Side-chain replacements in a minibinder against a Xanthocytophaga protein

The target was an SH3 beta-barrel fold-containing protein from Xanthocytophaga.

Target sequence: MKALSNFRLLVMQKAWNLVKETGITLAQALKDAWALVKLQAVKALMKLGAVLVTFRKVDGTVTTRKATRKMDLIPAEKHPKYPARENEYIWVLPFFDTEKQAWRSLKAENLISFSIL

Starting binder sequence: SEEEKLKQFKKELDEAYDQFAKDVEEEVKKIQDIEDPDEFNKALDKIFDKAEKKFEKDLKKLVKKYGMEYLYGKAMAVFKIFASYFKALIAIN

Modelled complex:
Amino acid sequence: MKALSNFRLLVMQKAWNLVKETGITLAQALKDAWALVKLQAVKALMKLGAVLVTFRKVDGTVTTRKATRKMDLIPAEKHPKYPARENEYIWVLPFFDTEKQAWRSLKAENLISFSIL
Amino acid sequence: SEEEKLKQFKKELDEAYDQFAKDVEEEVKKIQDIEDPDEFNKALDKIFDKAEKKFEKDLKKLVKKYGMEYLYGKAMAVFKIFASYFKALIAIN
């Protein structure tokens, strides 16, 4: 399966499908959809360059990282060996931390803010 | 200081993006029982038009408040991405 087609289908149907499939309220489905919108905007901006992202870590602390998904900004030895799967979990965004020089991930629910300014 | 102003501007800008989402959520709840996809999507278009106009007015005030008019275009570009994706997720296909 091509990763792009699965992702597009998932994005285009989410608020109503969440209500139908999980039984959550429309209000909660819209809040979840908004979190996903913010994560997808960050993903798009990371492909163009470095983005400052502020998020909550697993231990509950808040941090800010200089993050990218633009391969020109990532050392060649750190590039993924395999293409990303089309069915990757859309609520999690892998990114390269340019200061720590390591791949990290970010959950939509933990994103607080981002800046390209 | 200029650094403090920029930090506060970014905070209030983030709040404005979130308020847009809340405005849309409140209005979509009012139309959630519309079953016809074309009728629902027409109402949704109107909801987004109103919320987007409000965001534009709020952003104009915000950039003027902090002397950050040069950032209006970037903030609007990000907003248009948000609005487009959010609308696509809510619309009935």

The structures and outcomes described here were all computed predictions, and none came from an assay.

Trial 1. When V28M was applied to the starting design, the first template, predicted binding weakened. In the binder's first helix, Val28 had rested against target Leu30. The variant could not be placed reliably on the target, so its contacts were unknown, but the longer methionine may have fitted poorly where a compact side chain had sat. Valine was retained.

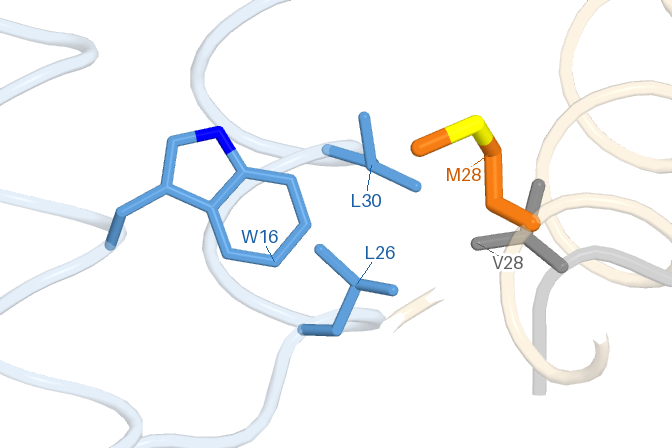
V28M beside target Trp16, Leu26 and Leu30, with the old side chain in gray, the new one in orange and target residues in blue. Each close-up shows one of several predicted models, with close polar atoms joined by dashes; the text follows the consensus of the predictions, so the two can differ.

Trial 2. Carrying F86M, the binder formed a weaker predicted interaction than the template did. Phe86, in its third helix, had lain against target Ala33, Trp34 and Val37. The methionine variant gave no dependable bound structure. A flexible chain probably covered this hydrophobic patch less well than a flat ring, and phenylalanine stayed.

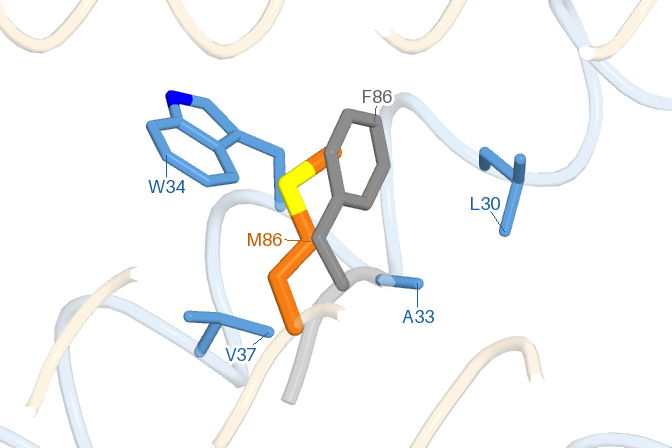
F86M with target Leu30, Ala33, Trp34 and Val37.

Trial 3. In the computational screen, E25I was predicted to strengthen binding. Glu25 in the binder's first helix had touched target Ala27, Leu30 and Lys31, whereas isoleucine touched only Leu30. A nonpolar side chain plausibly suited that leucine better than a carboxylate did. Contacts also shifted elsewhere, forming with target Ile116 and Arg8, while two with target Leu117 and a hydrogen bond to Trp16 were lost. This variant became the template.

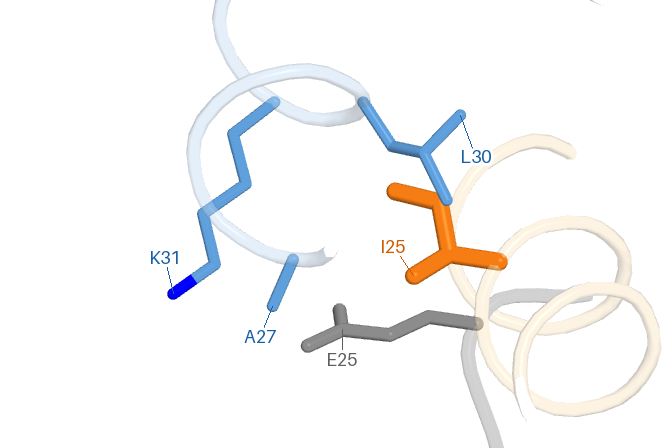
E25I with target Ala27, Leu30 and Lys31.

Trial 4. With F86L, the modelled association deteriorated sharply. The replacement removed the binder's ring from target Ala33, Trp34 and Val37, and no trustworthy bound arrangement emerged. Since both leucine and methionine had fallen short, hydrophobicity alone seemed insufficient here, and the breadth of the aromatic ring probably mattered. Phe86 was kept.

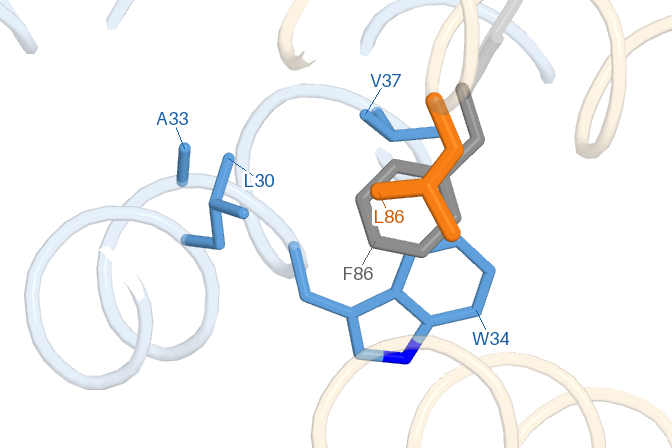
F86L with target Leu30, Ala33, Trp34 and Val37.

Trial 5. The replacement examined next was A16L, and predicted binding held. Neither alanine nor leucine at this site in the binder's first helix made lasting contact with the target. Binder Lys10, Leu71 and Lys74 gained contacts with target Leu117, but these brought no evident benefit, and the template was unchanged.

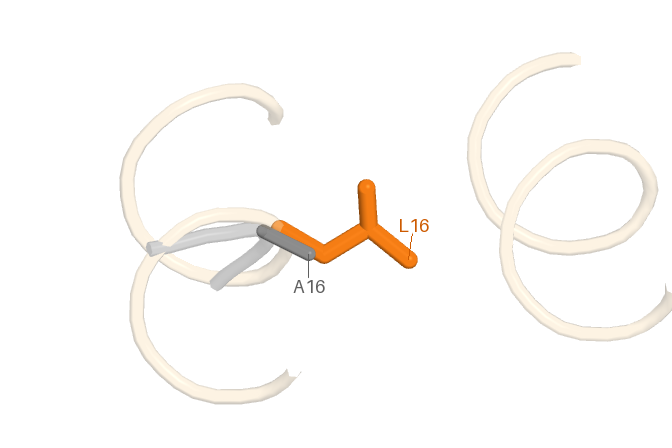
A16L, with no target residue near enough to be drawn.

Trial 6. Variant A21F behaved as a poorer binder in the prediction. Ala21, in the binder's first helix, had sat against target Trp34, and phenylalanine reached Leu30 and Lys31 as well. However, binder Asp18 lost its hydrogen bond to Trp34, and contacts with target Ile116 and Arg8 disappeared. The added bulk may have disturbed the fit around it, so alanine remained.

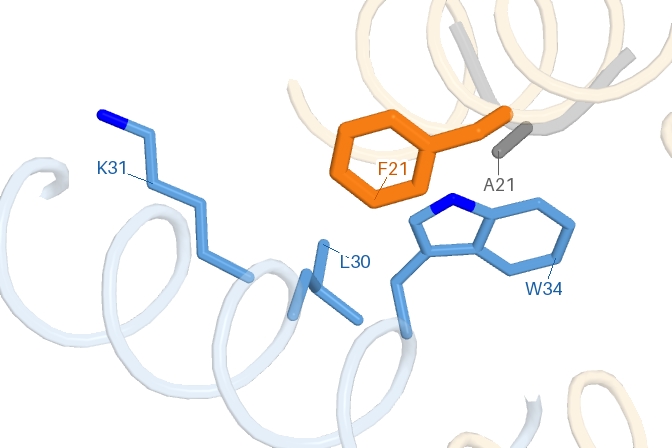
A21F with target Leu30, Lys31 and Trp34.

Trial 7. When I81V was applied, the hold on the target was expected to weaken. Ile81 in the binder's third helix had touched target Ala41, but valine, one carbon smaller, had no stable partner. Binder Val78 also left target Ile116, while contacts with target Leu117 returned. Which of these shifts mattered was unclear, and the replacement was dropped.

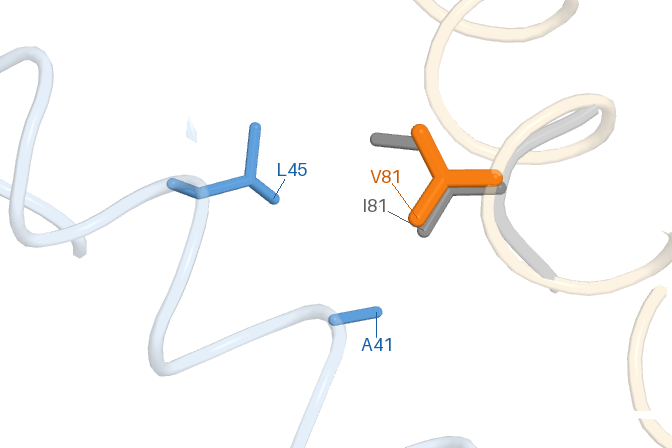
I81V with target Ala41 and Leu45.

Trial 8. Carrying K29L, the binder formed a stronger computed interaction than the template did. Lys29, late in its first helix, had made no persistent contact in the template, whereas leucine lay against target Leu26, Ala27 and Leu30. Contacts with target Leu117 also appeared, but the same ones had brought no benefit in trial 5. The new hydrophobic packing was therefore the likelier cause, and K29L was carried forward.

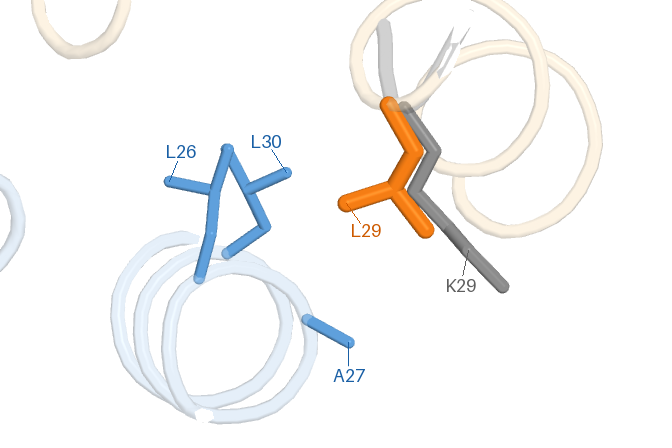
K29L with target Leu26, Ala27 and Leu30.

Trial 9. In the screen, F82M was predicted to strengthen binding. From the binder's third helix, methionine met the same target residues as phenylalanine had: Trp34, Val37, Lys38, Ala41 and Phe114. These contacts alone did not explain the gain, although a flexible chain may have settled more easily among them. Among other shifts, binder Asp14 reached target Ser113 and binder Ile81 left target Ala41. Met82 entered the template.

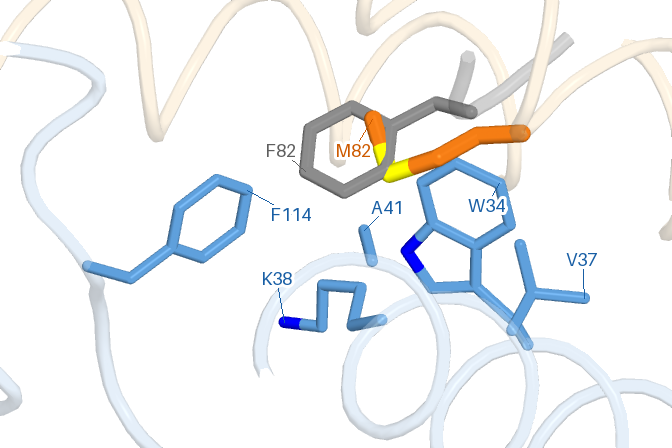
F82M with target Trp34, Val37, Lys38, Ala41 and Phe114.

Trial 10. With I90V, the modelled association seemed to hold. At the end of the binder's third helix, valine preserved the contact with target Leu30 but lost the backbone hydrogen bond to target Trp16. Binder Phe9 meanwhile reached target Leu117. The smaller branched side chain appeared adequate but offered no advantage, and Ile90 stayed.

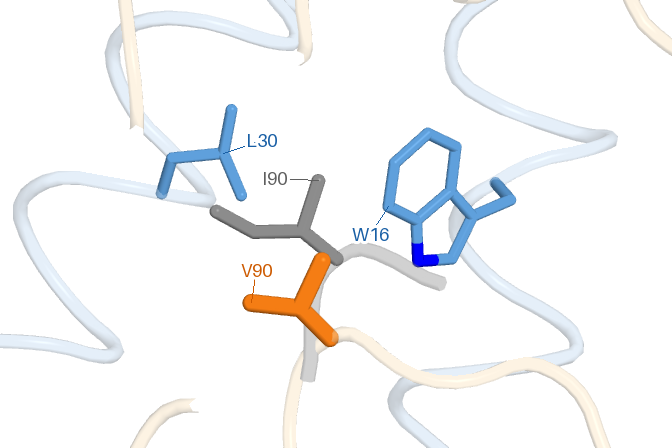
I90V with target Trp16 and Leu30.

Trial 11. The next replacement was Y17R, under which predicted binding stayed about level. Both side chains reached from the binder's first helix to target Phe114, a strand residue, suggesting that the long arginine could stand in for the ring. Binder Lys74 left target Ile116, and the hydrogen bond to target Trp16 was lost, at little apparent cost. The template kept Tyr17.

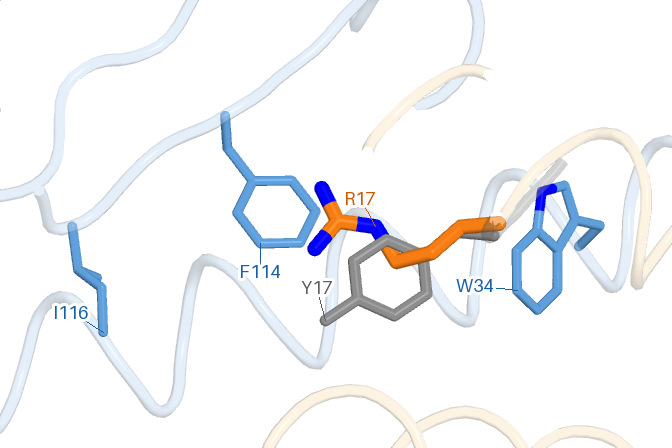
Y17R with target Trp34, Phe114 and Ile116.

Trial 12. Variant Y85I was predicted to bind about as well as the template. Tyr85 in the binder's third helix had touched target Phe7 and Val37, and isoleucine kept only Val37. Nearby, binder Val78 and Ile81 regained target Ile116 and Ala41, respectively, while some other contacts lapsed. Gains and losses may have balanced, and the replacement was not adopted.

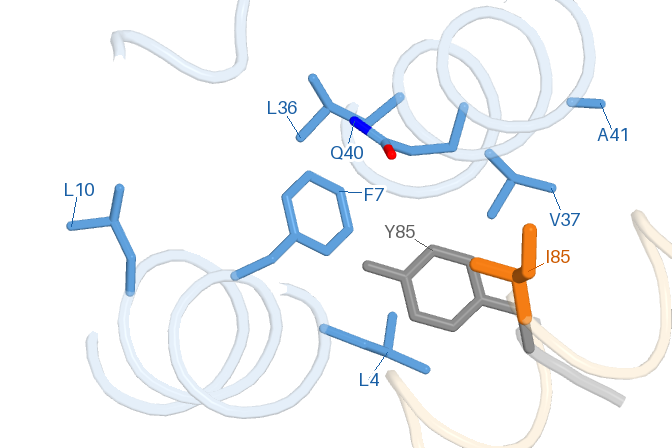
Y85I among target residues including Phe7, Val37 and Gln40.

Trial 13. When L89V was applied, binding was expected to persist largely unchanged. Leu89 in the binder's third helix had touched target Ala33 and shared a backbone hydrogen bond with target Ala15. Valine instead met target Phe7 and Val11. One hydrophobic contact apparently could substitute for another, even as some interactions with target Trp16 fell away. Leu89 was retained.

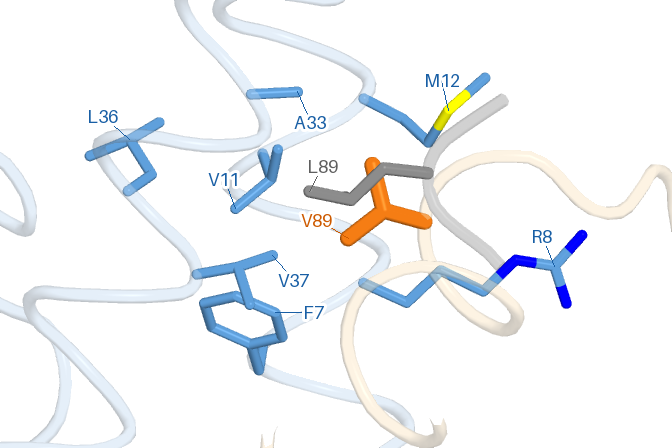
L89V among target residues including Phe7, Val11 and Ala33.

Trial 14. Carrying F40Y, the binder formed a predicted interaction that roughly matched the template's. Phe40 in its second helix had leaned on target Trp16, but tyrosine made no consistent contact. Binder Ile90 and Ile92 also lost their interactions with that tryptophan, while Val78 gained target Ile116. This suggested that the Trp16 contacts contributed little, and the template stood.

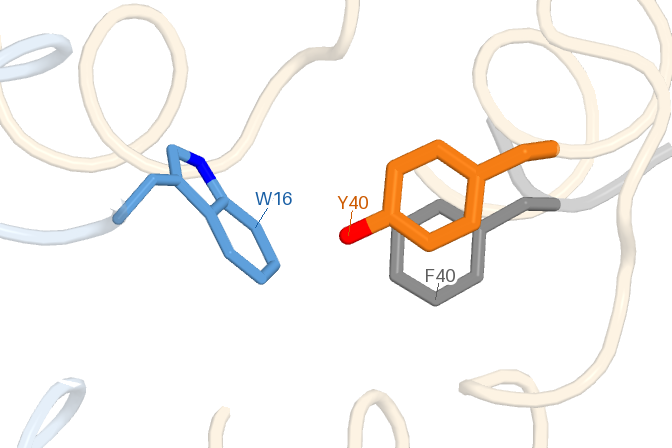
F40Y with target Trp16.

Trial 15. In the screen, F20Y was predicted to leave binding essentially unchanged. Either ring, projecting from the binder's first helix, rested on target Trp34, and no other contact changed. The added hydroxyl seemed to be accommodated without finding a useful partner. Phe20 was kept.

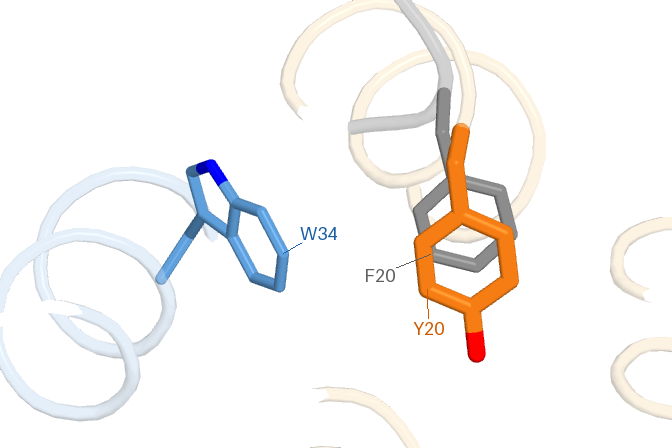
F20Y with target Trp34.

Trial 16. With I92F, the computed association appeared to hold. Ile92, in the loop at the binder's C-terminus, had touched target Trp16, whereas phenylalanine found no regular partner. As in trial 14, a contact with this tryptophan seemed dispensable. The template was left as it was.

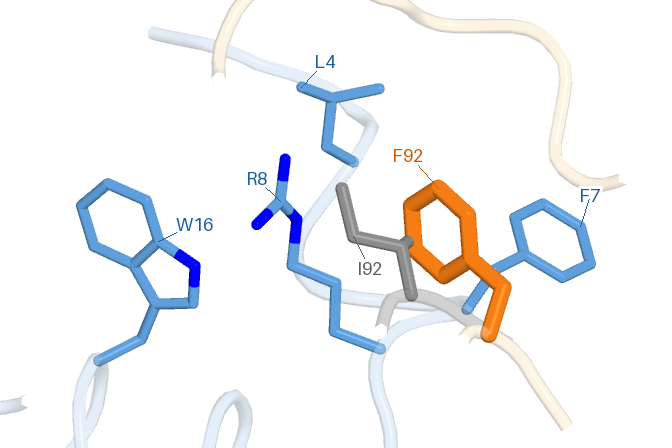
I92F with target Leu4, Phe7, Arg8 and Trp16.

Trial 17. The replacement considered here was A21I, and predicted binding worsened. Isoleucine still touched target Trp34, as binder Tyr17 now did, but binder Asp18 lost both its hydrogen bond to Trp34 and its salt bridge with target Lys38. Both larger residues tried at binder position 21 had thus cost the same hydrogen bond. Alanine probably allowed the close approach that Asp18 needed, and it was retained.

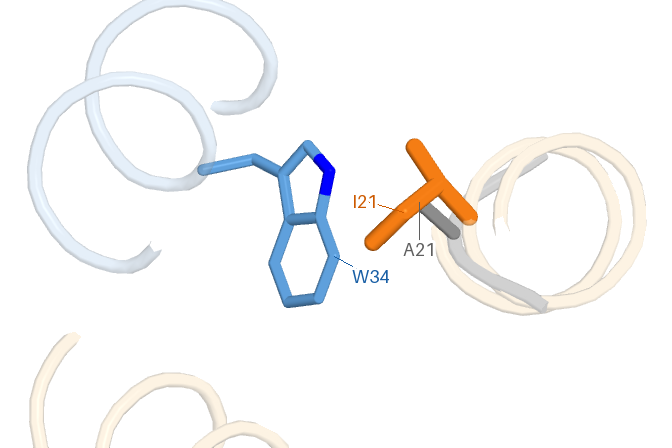
A21I with target Trp34.

Trial 18. Variant I81F behaved as an improved binder in the prediction. In this template, binder Ile81 had no lasting target contact, whereas phenylalanine reached Gln40 and Ala41 on a target helix. Binder Val78 also regained target Ile116, while Ile90 and Ile92 parted from target Trp16. The gain could have come from the ring's contacts or from a small resettling of the third helix. This variant became the template.

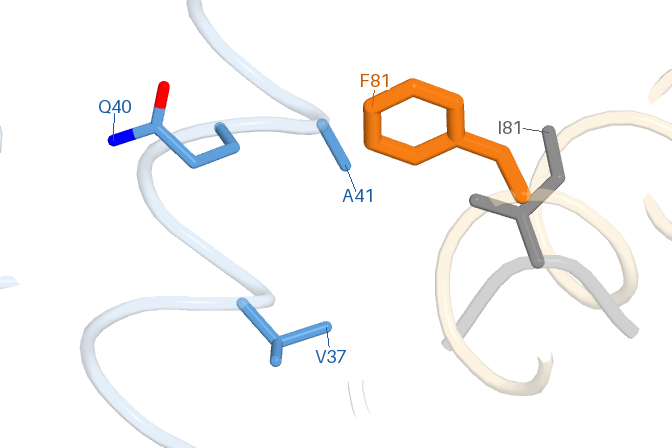
I81F with target Val37, Gln40 and Ala41.

Trial 19. When F81N was applied, binding was expected to remain about the same. The small, polar asparagine gave up the contacts with target Gln40 and Ala41, and binder Val78 left target Leu45. This argued against ring packing as the sole reason for the previous gain, and the contacts did not explain the pattern at position 81. Phe81 stayed.

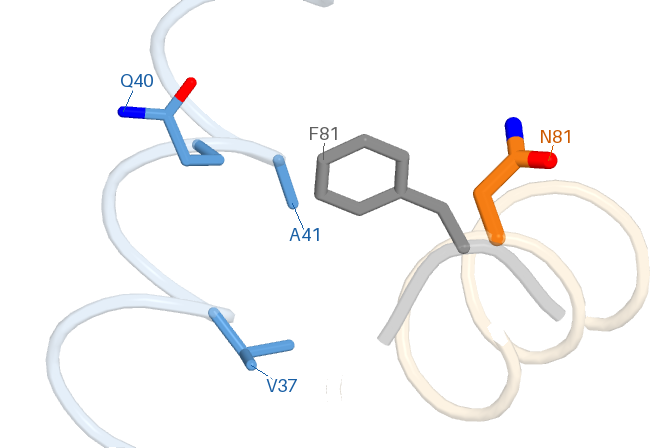
F81N with target Val37, Gln40 and Ala41.

The best design overall was the variant from trial 18, which carried E25I, K29L, I81F and F82M. Its predicted binding was far better than that of the starting design.

Final binder sequence: SEEEKLKQFKKELDEAYDQFAKDVIEEVLKIQDIEDPDEFNKALDKIFDKAEKKFEKDLKKLVKKYGMEYLYGKAMAVFKFMASYFKALIAIN

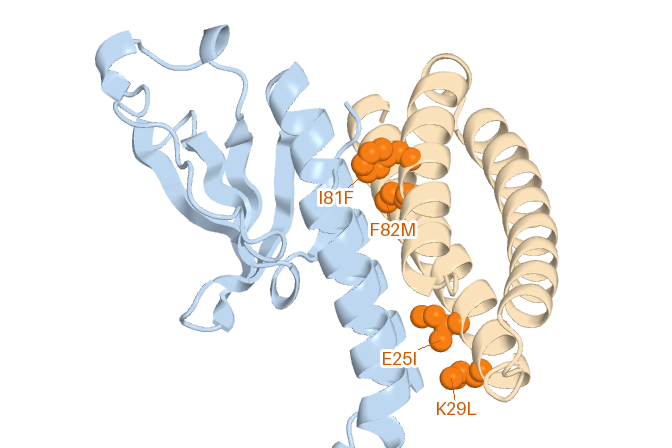
The final complex, with the target in pale blue, the binder in pale orange and the side chains that differ from the start as orange spheres.

The predictions favored a binder whose first and third helices covered the target's largely hydrophobic helical surface from Leu26 to Ala41 and extended to its C-terminal residues, Ser113 to Leu117. Around target Leu30, they preferred branched nonpolar side chains: isoleucine and leucine over charged residues at binder positions 25 and 29, and valine over the longer methionine at 28. Around target Trp34 and Val37, they favored an aromatic ring at binder position 86, a flexible methionine at 82 and a small alanine at 21, with binder Asp18 in reach of target Trp34 and Lys38.

At binder position 81, phenylalanine was preferred to isoleucine and isoleucine to valine, yet asparagine did about as well as phenylalanine, so no simple rule of size or polarity applied. Binder positions 16, 17, 20, 40, 85, 89, 90 and 92 each tolerated the one replacement tried, without benefit. The changes the predictions advised against were added bulk at 21, methionine at 28, valine at 81 and, above all, loss of the ring at 86.